Tuning a minibinder against VirK protein

A phenylalanine on one strand of VirK protein, with a pair of tyrosines nearby, gave this site its character: an aromatic patch bordered by arginines, small polar residues and loops. The starting design was a 63-residue minibinder that met it with a helix, a strand and a connecting loop.

Target sequence: MPRLAPAALVATLFCTCALPAWASASLNTRAQVLAALKAGDDVSLSTDLSRCTPEQGTPPSQTRGGRHIDAYRITEDGTAAFSGSHFTVANDGKPIQQFMRYQLGADGSVRFTTYMYDLPGLQQRGPMLAYQCAINQGIRFHAD

Starting binder: GYYRARLELLDKDGNVVAKSPAKKVPKGKAAEYSAEELSKIFKSLSKKYDLKKYSFQEYYDDD

In silico complex, binder last:
């Protein structure tokens, strides 16, 4: 009596699933940065001031940093403006408030301006410092 | 023509809780802030608000 082997059809499951994108995406143009912001994506930036050009009167810097973009505005000339502040400690160990402004121009330039204030009195600590950066030249943007 | 620029203080939910005085900026130019000008704004706001609990937003108004 021949026993019929069951035709075990191993169905190869063709998973056409798009793998989820777990990594942040680089935003390499102003149009990409603005599209991500307008879509409500989480956009962050990193800075490397050694790759920026200090404006006249501003000493060069090797400072690196980063932040999330919480809010932005588009001015009439097409500049995307955003800012941030944080509490930190200066090199002399004293508490300061730092305020940072970012102005992303239509040409992909980014003017980075920073201001320091002593705490608690909020007296100006040194001059305004300003750097001429650009997308992927001292400032990089990422969507998460 | 001009637009007005100011700083707005936002709570954690994104509500505007305070505003700096506005200043006129010529159309076609970006708003500029001196360190002294911002010191005055921050000192004024700090009378009522613990600034580290809030976020700043730059606001522009075409009126």
């Amino acid at each position: 009596m021949p026993r019929l082997a069951p035709a075990a059809l191993v169905a190869t499951l063709f998973c056409t699933c798009a793998l989820p994108a777990w990594a942040s995406a680089s935003l390499n143009t102003r149009a990409q940065v603005l599209a991500a912001l307008k879509a409500g994506d989480d956009v962050s930036l990193s800075t490397d001031l050694s790759r920026c050009t200090p404006e006249q009167g501003t000493p060069p810097s090797q400072t690196r940093g980063g932040r999330h973009i919480d809010a932005y505005r588009i001015t009439e000339d097409g500049t995307a403006a955003f800012s941030g502040s944080h509490f930190t400690v200066a090199n002399d160990g004293k508490p300061i408030q730092q305020f940072m402004r970012y102005q992303l121009g239509a040409d992909g330039s980014v003017r980075f301006t920073t201001y320091m204030y002593d705490l608690p009195g909020l007296q100006q600590r040194g001059p305004m410092l300003a750097y001429q950066c650009a997308i992927n030249q001292g400032i990089r943007f990422h969507a998460d | 023509g001009y637009y007005r620029a100011r700083l707005e203080l936002l709570d954690k939910d994104g509500n505007v809780v305070a505003k700096s005085p506005a200043k006129k900026v010529p159309k076609g130019k970006a708003a500029e802030y001196s360190a002294e000008e911002l010191s005055k704004i921050f000192k004024s706001l700090s009378k009522k608000y613990d600034l580290k609990k809030y976020s700043f937003q730059e606001y522009y108004d075409d009126d």

All structures and changes in binding described here came from computation, not from measurement. Each round mutated the reference, meaning the best design up to that point, and was compared with it. Mutations were always in the binder.

1. Summary for asparagine in place of Lys27 with threonine in place of Glu58: a large predicted setback. In the reference, loop residue Lys27 formed a salt bridge with the target's Glu76, while strand residue Glu58 lay against the target's Ser83 and paired with its Arg101. Both replacements were shorter and uncharged, and the variant had no reliable pose. Lost charge pairing was a plausible cause, but the blame could not be divided between the mutations.

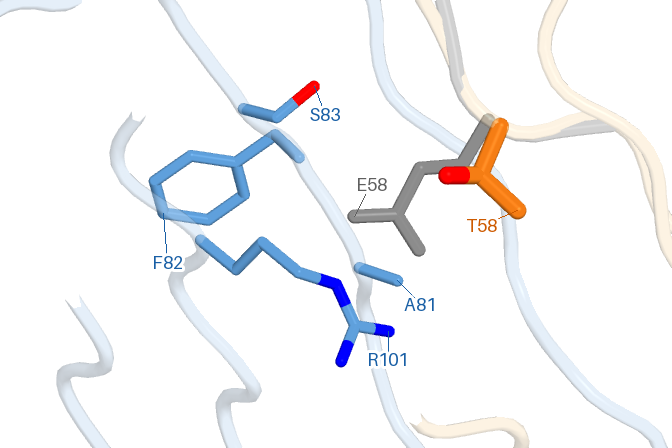
Threonine in place of Glu58, overlaid on the earlier pose near target Ser83 and Arg101, with the old side chain gray, the new one orange and target residues blue. In every panel, a dashed line is a polar contact in that particular model; the text counts only contacts that most of the models share.

2. The thing to know about tyrosine in place of both Leu38 and Phe42 is that it was predicted to weaken the interaction greatly. These helix residues covered the target's aromatic patch, Leu38 touching Phe99 and Tyr115, and Phe42 touching Phe99, Tyr117 and Leu122. The variant could not be placed with confidence. Extra bulk and hydroxyl groups may have been hard to bury there, though either mutation could have been responsible.

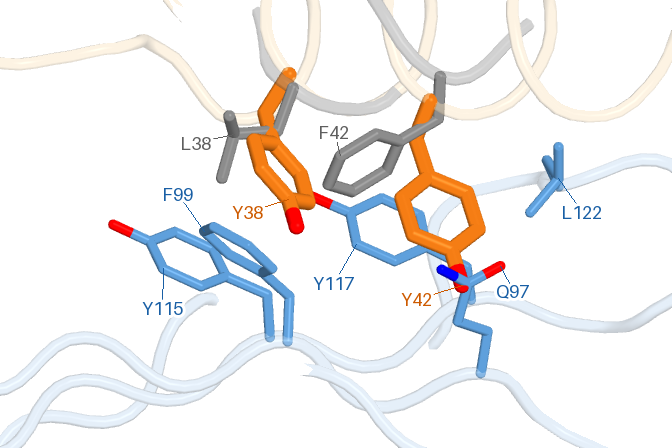
Tyrosine in place of Leu38 and Phe42, overlaid on the earlier pose by target Phe99, Tyr115, Tyr117 and Leu122.

3. Leucine in place of Phe42 on the binder: predicted binding far down against the reference. Leucine kept the contact with the target's Tyr117 but no longer reached Phe99 or Leu122. Elsewhere, the binder's Lys27 lost its salt bridge and Lys43 its hydrogen bond to the target's Gln123, and new contacts, such as binder Leu38 with Tyr117, did not compensate. Being hydrophobic was apparently not enough; the position seemed to need the shape of the phenyl ring.

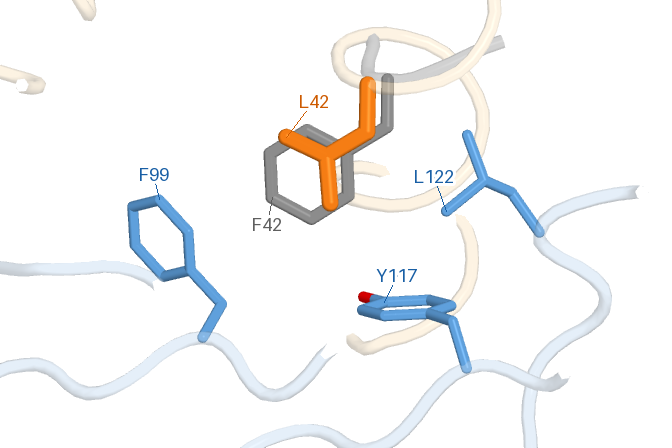
Leucine in place of Phe42, with target Phe99, Tyr117 and Leu122.

4. Evaluated next was glycine in place of Glu36, and this binder was predicted to bind much more weakly than the reference. Glu36 only grazed the target's Gln124, so its contacts did not explain why the variant had no dependable pose. Glycine is a poor helix former, and one possibility was that it unsettled the helix carrying Leu38 and Phe42.

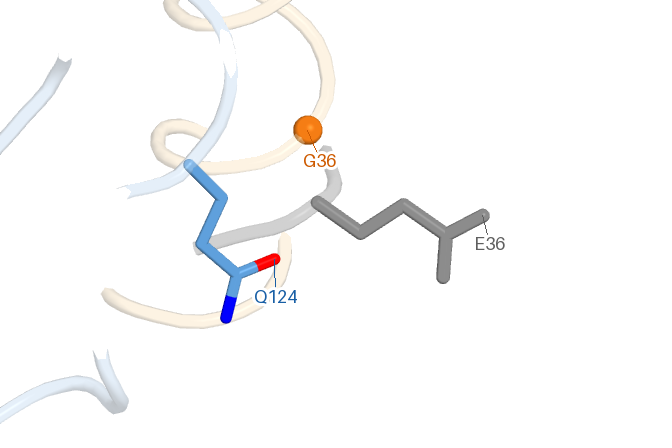
Glycine in place of Glu36, overlaid on the earlier pose beside target Gln124.

5. For modelled binding to the target, methionine in place of Leu38 with arginine in place of Glu58 was severely detrimental. No trustworthy complex emerged. Arginine would have set a positive charge beside the target's Arg101, where glutamate had supplied a negative one, and methionine would have put a more flexible chain against Phe99 and Tyr115. Charge repulsion was an obvious suspect, but the pairing left it unproven.

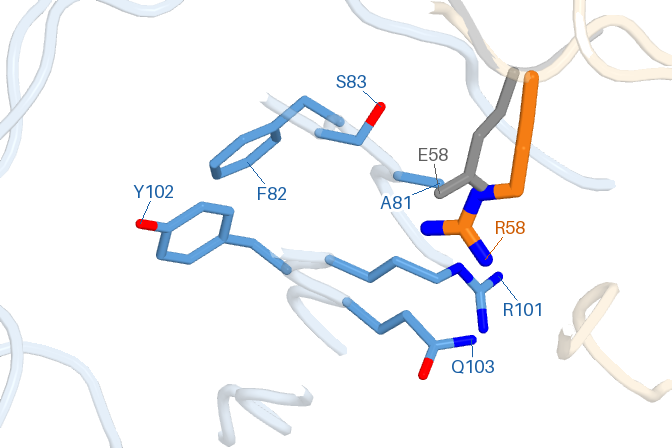
Arginine in place of Glu58, overlaid on the earlier pose near target Ser83, Arg101 and Gln103.

6. The sequence containing tyrosine in place of Ala35 was predicted to bind far more loosely. Ala35, early in the helix, made a backbone hydrogen bond to the target's Tyr117 and rested against Gln124. Tyrosine touched much more of the target, including Tyr115, Pro127 and Met128, and hydrogen bonded to the backbone of Met116 and Arg125. However, the original bond to Tyr117 disappeared, binder Ser39 stopped packing on Tyr117, and binder Lys43 lost its bond to Gln123. The ring probably disturbed how the helix sat, a reminder that extra contacts need not mean a better fit.

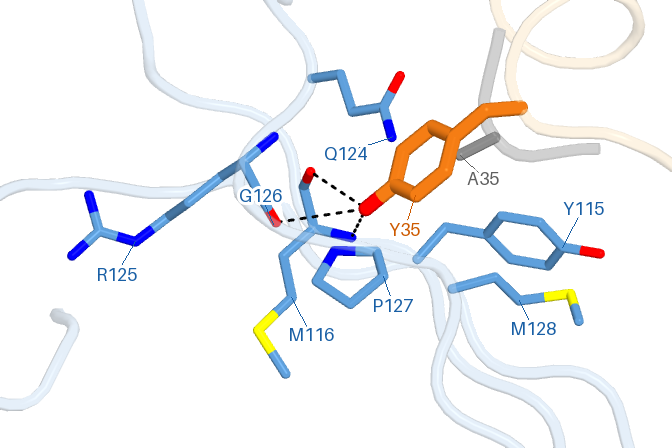
Tyrosine in place of Ala35, with target Tyr115, Met116, Gln124, Arg125, Pro127 and Met128.

7. Summary for proline in place of Ala30 with methionine in place of Gln57: a predicted improvement, and the new reference. Ala30, in the loop, had merely brushed the target's Asp77 and Gln103, whereas proline nestled against Thr75, Thr79, Ala81 and Gln103. On the strand, methionine kept the contact with the target's Ala71 but gave up glutamine's hydrogen bond to Arg73. New hydrogen bonds ran from binder Tyr3 and Gly28 to the backbone of target Glu76 and Asp77 respectively, and from binder Ser55 to Asp70, while binder Tyr60 left Ala81. Proline may have both filled a shallow hollow and stiffened the loop, but neither mutation was tested alone, and both were carried forward.

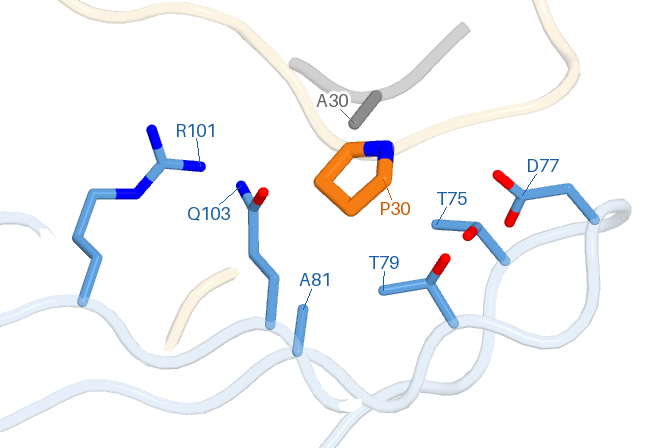
Proline in place of Ala30, with target Thr75, Asp77, Thr79, Ala81 and Gln103.

8. The thing to know about tryptophan in place of Phe42 is that it sharply weakened the computed interaction. Tryptophan touched the same target residues as phenylalanine, namely Phe99, Tyr117 and Leu122, so the contacts alone offered no explanation. Taken with the leucine result, it suggested a closely fitted space that suited neither a smaller side chain nor a larger one.

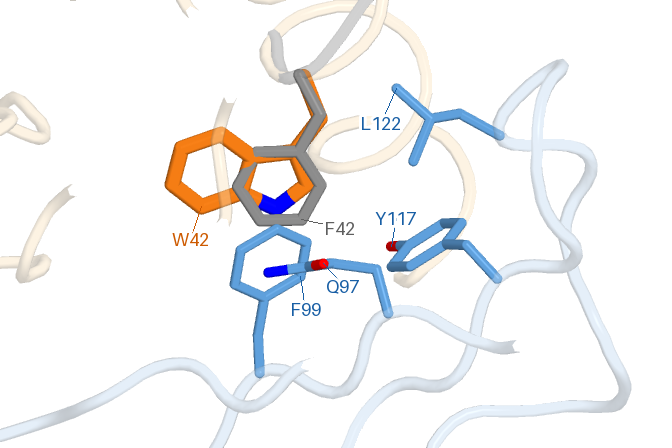
Tryptophan in place of Phe42, with target Gln97, Phe99, Tyr117 and Leu122.

9. Asparagine in place of Lys43 with glycine in place of Glu58: predicted binding well below the reference. Lys43 had reached from the helix to lie along the target's Leu122 and hydrogen bond with Gln123, and Glu58 had held the salt bridge to Arg101. The variant had no convincing pose. Asparagine may have been too short for the first job, and glycine could not do the second and might also have loosened the strand. Their separate costs remained unknown.

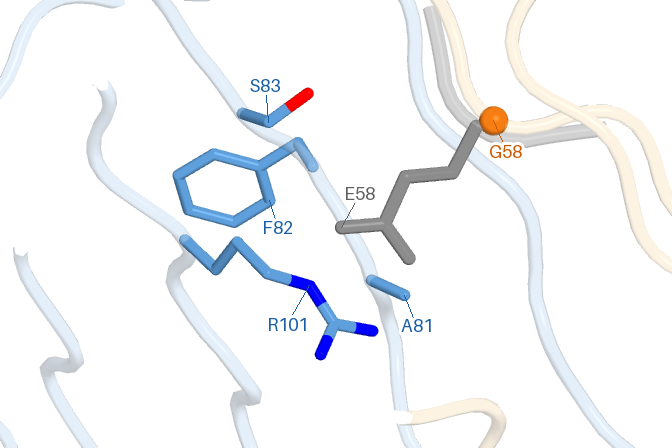
Glycine in place of Glu58, overlaid on the earlier pose near target Ser83 and Arg101.

10. Evaluated together were arginine in place of Lys29 and histidine in place of Tyr33, giving a binder expected to bind far more weakly. Lys29 had only skimmed the target's Thr75 and Asp77, and arginine found no lasting contact. Histidine kept the backbone hydrogen bond to the target's Tyr115 and added one to Arg101, but lacked tyrosine's packing against that arginine. Although binder Glu32 now paired with Arg101, Pro30 came away from Thr75 and Thr79, and Gly28 lost its bond to Asp77. The loop seemed to have shifted out of its seat, through either mutation or both.

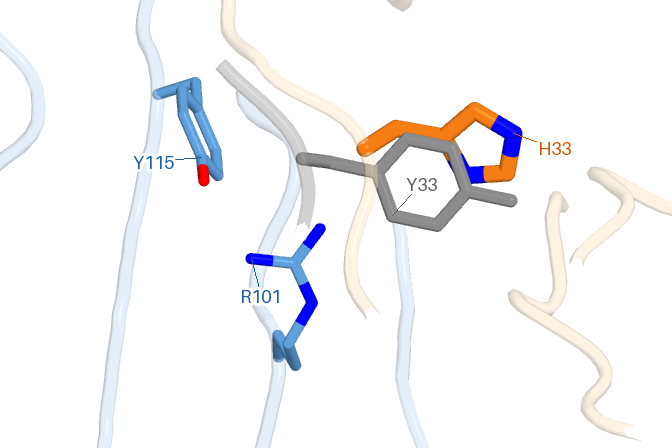
Histidine in place of Tyr33, with target Arg101 and Tyr115.

11. For predicted binding, arginine in place of Ala35 was strongly detrimental. Alanine had tucked in by the target's Tyr117 and Gln124, and with arginine there was no reliable pose to inspect. Since a long charged chain and an aromatic ring had both fared badly here, the simplest inference was that the helix needed a small residue to approach the target properly.

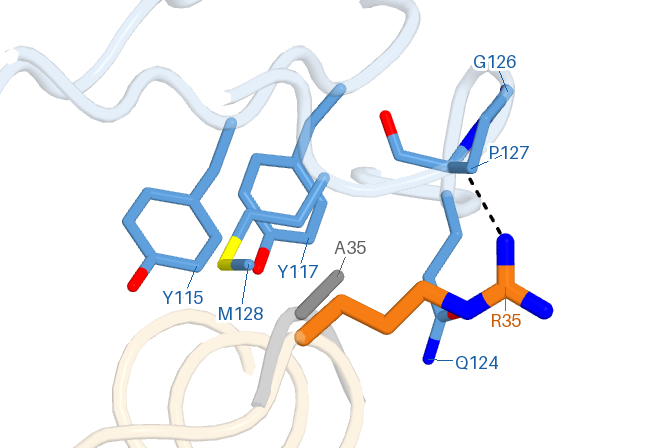
Arginine in place of Ala35, with target Tyr115, Tyr117, Gln124, Pro127 and Met128.

12. The sequence containing tryptophan in place of Leu38 bound much more loosely in the prediction. Leucine had fitted against the target's Phe99 and Tyr115, and the variant's position on the target was uncertain. Unlike the earlier changes at this position, this one stood alone. Leucine's compact, branched shape probably suited the space better than a broad indole, even with aromatic neighbours on offer.

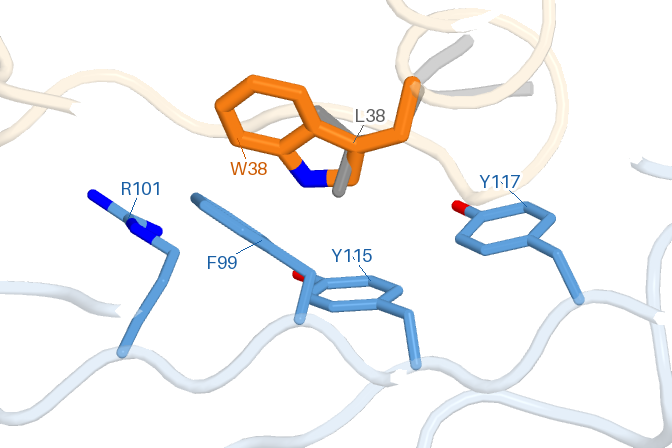
Tryptophan in place of Leu38, with target Phe99, Arg101, Tyr115 and Tyr117.

13. Summary for tyrosine in place of Lys27: a predicted setback, though milder than the preceding ones. Tyrosine still lay against the target's Glu76 but could not form a salt bridge. Binder Tyr3 and Gly28 lost their hydrogen bonds to that target loop and Pro30 lost Thr75, while Tyr60 regained Ala81. A flexible, positive side chain seemed to help hold the binder's loop beside this acidic stretch.

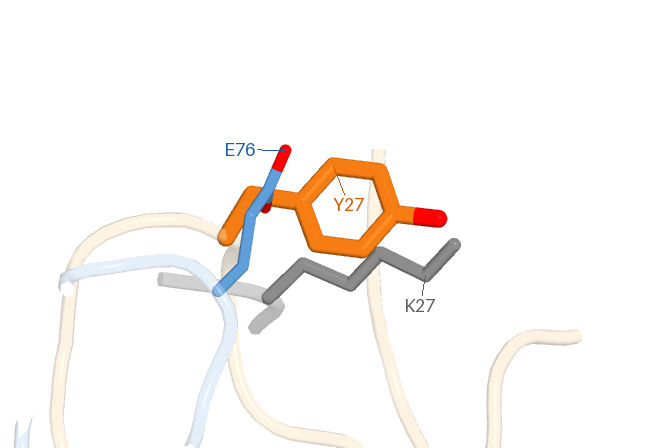
Tyrosine in place of Lys27, beside target Glu76.

14. The thing to know about tryptophan in place of Phe56 is that it was predicted to strengthen the interaction, making this variant the reference. From the binder's strand, phenylalanine had touched the target's Ser85 and Phe99. Tryptophan kept Phe99, spread over Gly84 and hydrogen bonded to Ser85. Glycine's lack of a side chain plausibly left room for the larger ring, and serine offered a partner for the indole NH. Binder Gly28 also gained backbone bonds with Glu76, and Ser55 packed against Asp70. Binder Leu7 lost Phe99 and Lys27 lost its salt bridge, so that ion pair was evidently dispensable in this setting.

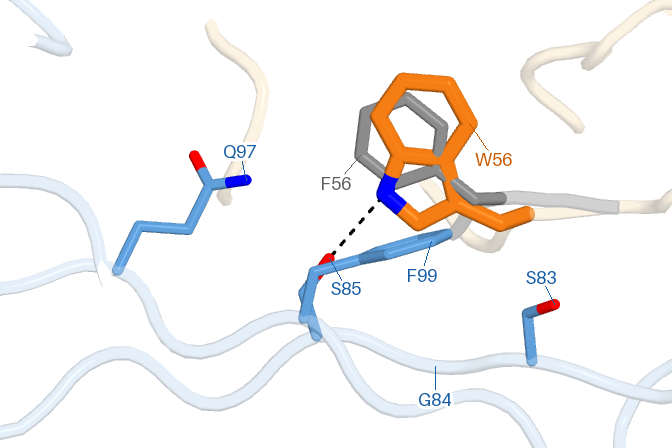
Tryptophan in place of Phe56, with target Gly84, Ser85 and Phe99.

15. Asparagine in place of Gly28 on the binder: computed binding steeply down against the reference. Glycine's backbone had hydrogen bonded with the target's Thr75, Glu76 and Asp77, whereas asparagine made only glancing contact with Asp77. Binder Glu58 also lost a hydrogen bond to the target's Ser83. The close meeting of the loops likely depended on glycine's small size or its freedom of backbone conformation.

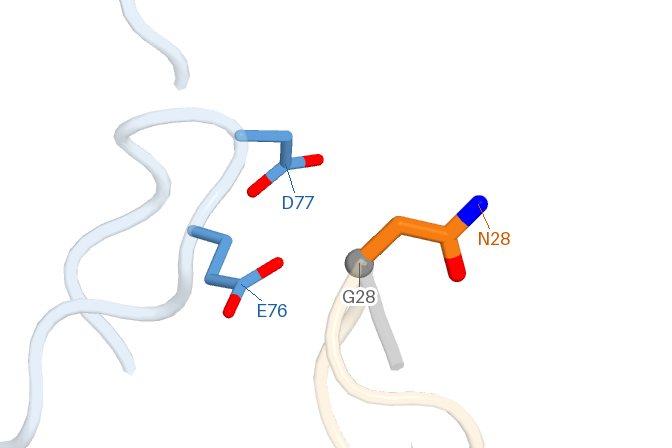
Asparagine in place of Gly28, with target Glu76 and Asp77.

16. Evaluated as a pair were tyrosine in place of Phe42 and glutamine in place of Lys43, and predicted binding was far weaker than for the reference. No confident placement was found. Tyrosine would have brought a hydroxyl into the patch formed by the target's Phe99, Tyr117 and Leu122, while glutamine offered less reach and no charge beside Leu122 and Gln123. The result agreed with a strict shape requirement at position 42, without isolating it.

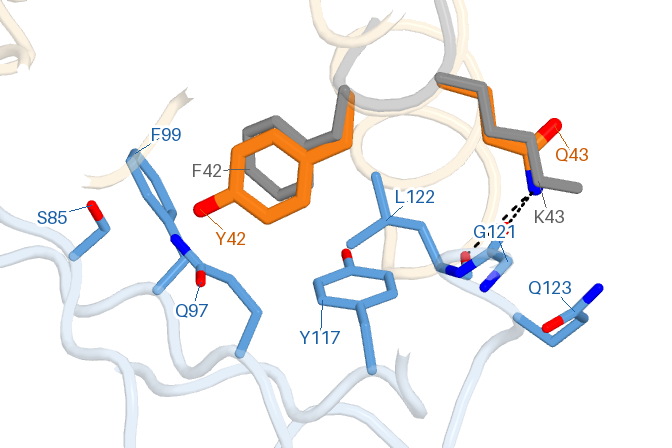
Tyrosine in place of Phe42 and glutamine in place of Lys43, with target Phe99, Tyr117, Leu122 and Gln123.

17. For expected binding to the target, tyrosine in place of Trp56 with leucine in place of Glu58 was highly detrimental. The variant yielded no credible pose. Tyrosine may not have reproduced the indole's fit over the target's Gly84 and Ser85, and leucine could neither hydrogen bond to Ser83 nor pair with Arg101. Every variant lacking Glu58 had fared badly, but each had carried a second mutation too.

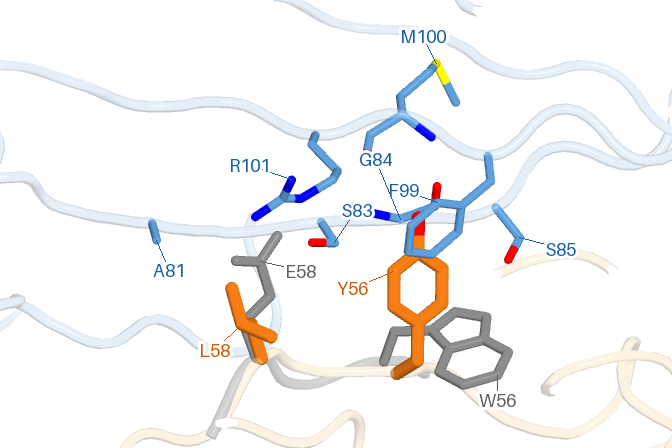
Tyrosine in place of Trp56 and leucine in place of Glu58, overlaid on the earlier pose near target Ser83, Gly84, Ser85, Phe99 and Arg101.

The best design overall came from round 14 and differed from the start by Pro30, Trp56 and Met57. It was predicted to bind far better than the starting binder, with a confidently modelled interface.

Final binder: GYYRARLELLDKDGNVVAKSPAKKVPKGKPAEYSAEELSKIFKSLSKKYDLKKYSWMEYYDDD

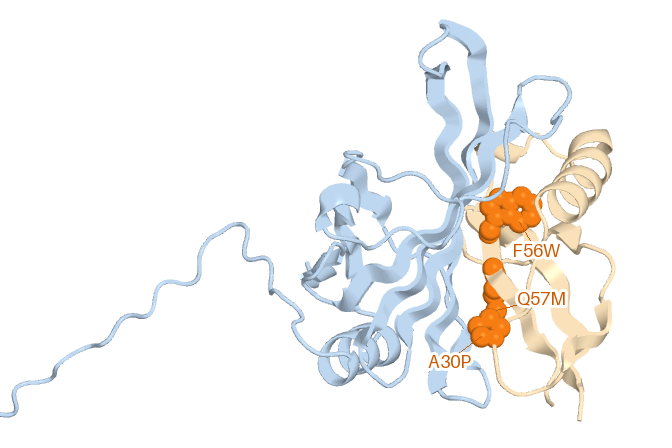
The whole final complex, with the target pale blue, the binder pale orange and the side chains that differ from the start as orange spheres.

The predictions favored a closely fitted hydrophobic centre over the target's Phe99, Tyr115, Tyr117 and Leu122, supplied by leucine at binder position 38 and phenylalanine at 42, with a small alanine at 35. Added bulk paid off at 56, where tryptophan covered the target's Gly84 and bonded to Ser85. In the binder's loop they favored glycine at 28 for backbone pairing with Glu76 and Asp77, and lysine over tyrosine at 27. Proline at 30, against Thr75, Thr79 and Ala81, was favored jointly with methionine at 57, against Ala71 and Arg73.

On the weaker evidence of paired mutations, the predictions also favored keeping an acid at binder position 58 and tyrosine at 33, both facing the target's Arg101, and lysine at 43 for Leu122 and Gln123. The changes they argued against were large side chains at 35, tryptophan at 38, resizing the ring at 42, adding a side chain at 28, and glycine in the helix at 36, even though that position hardly touched the target.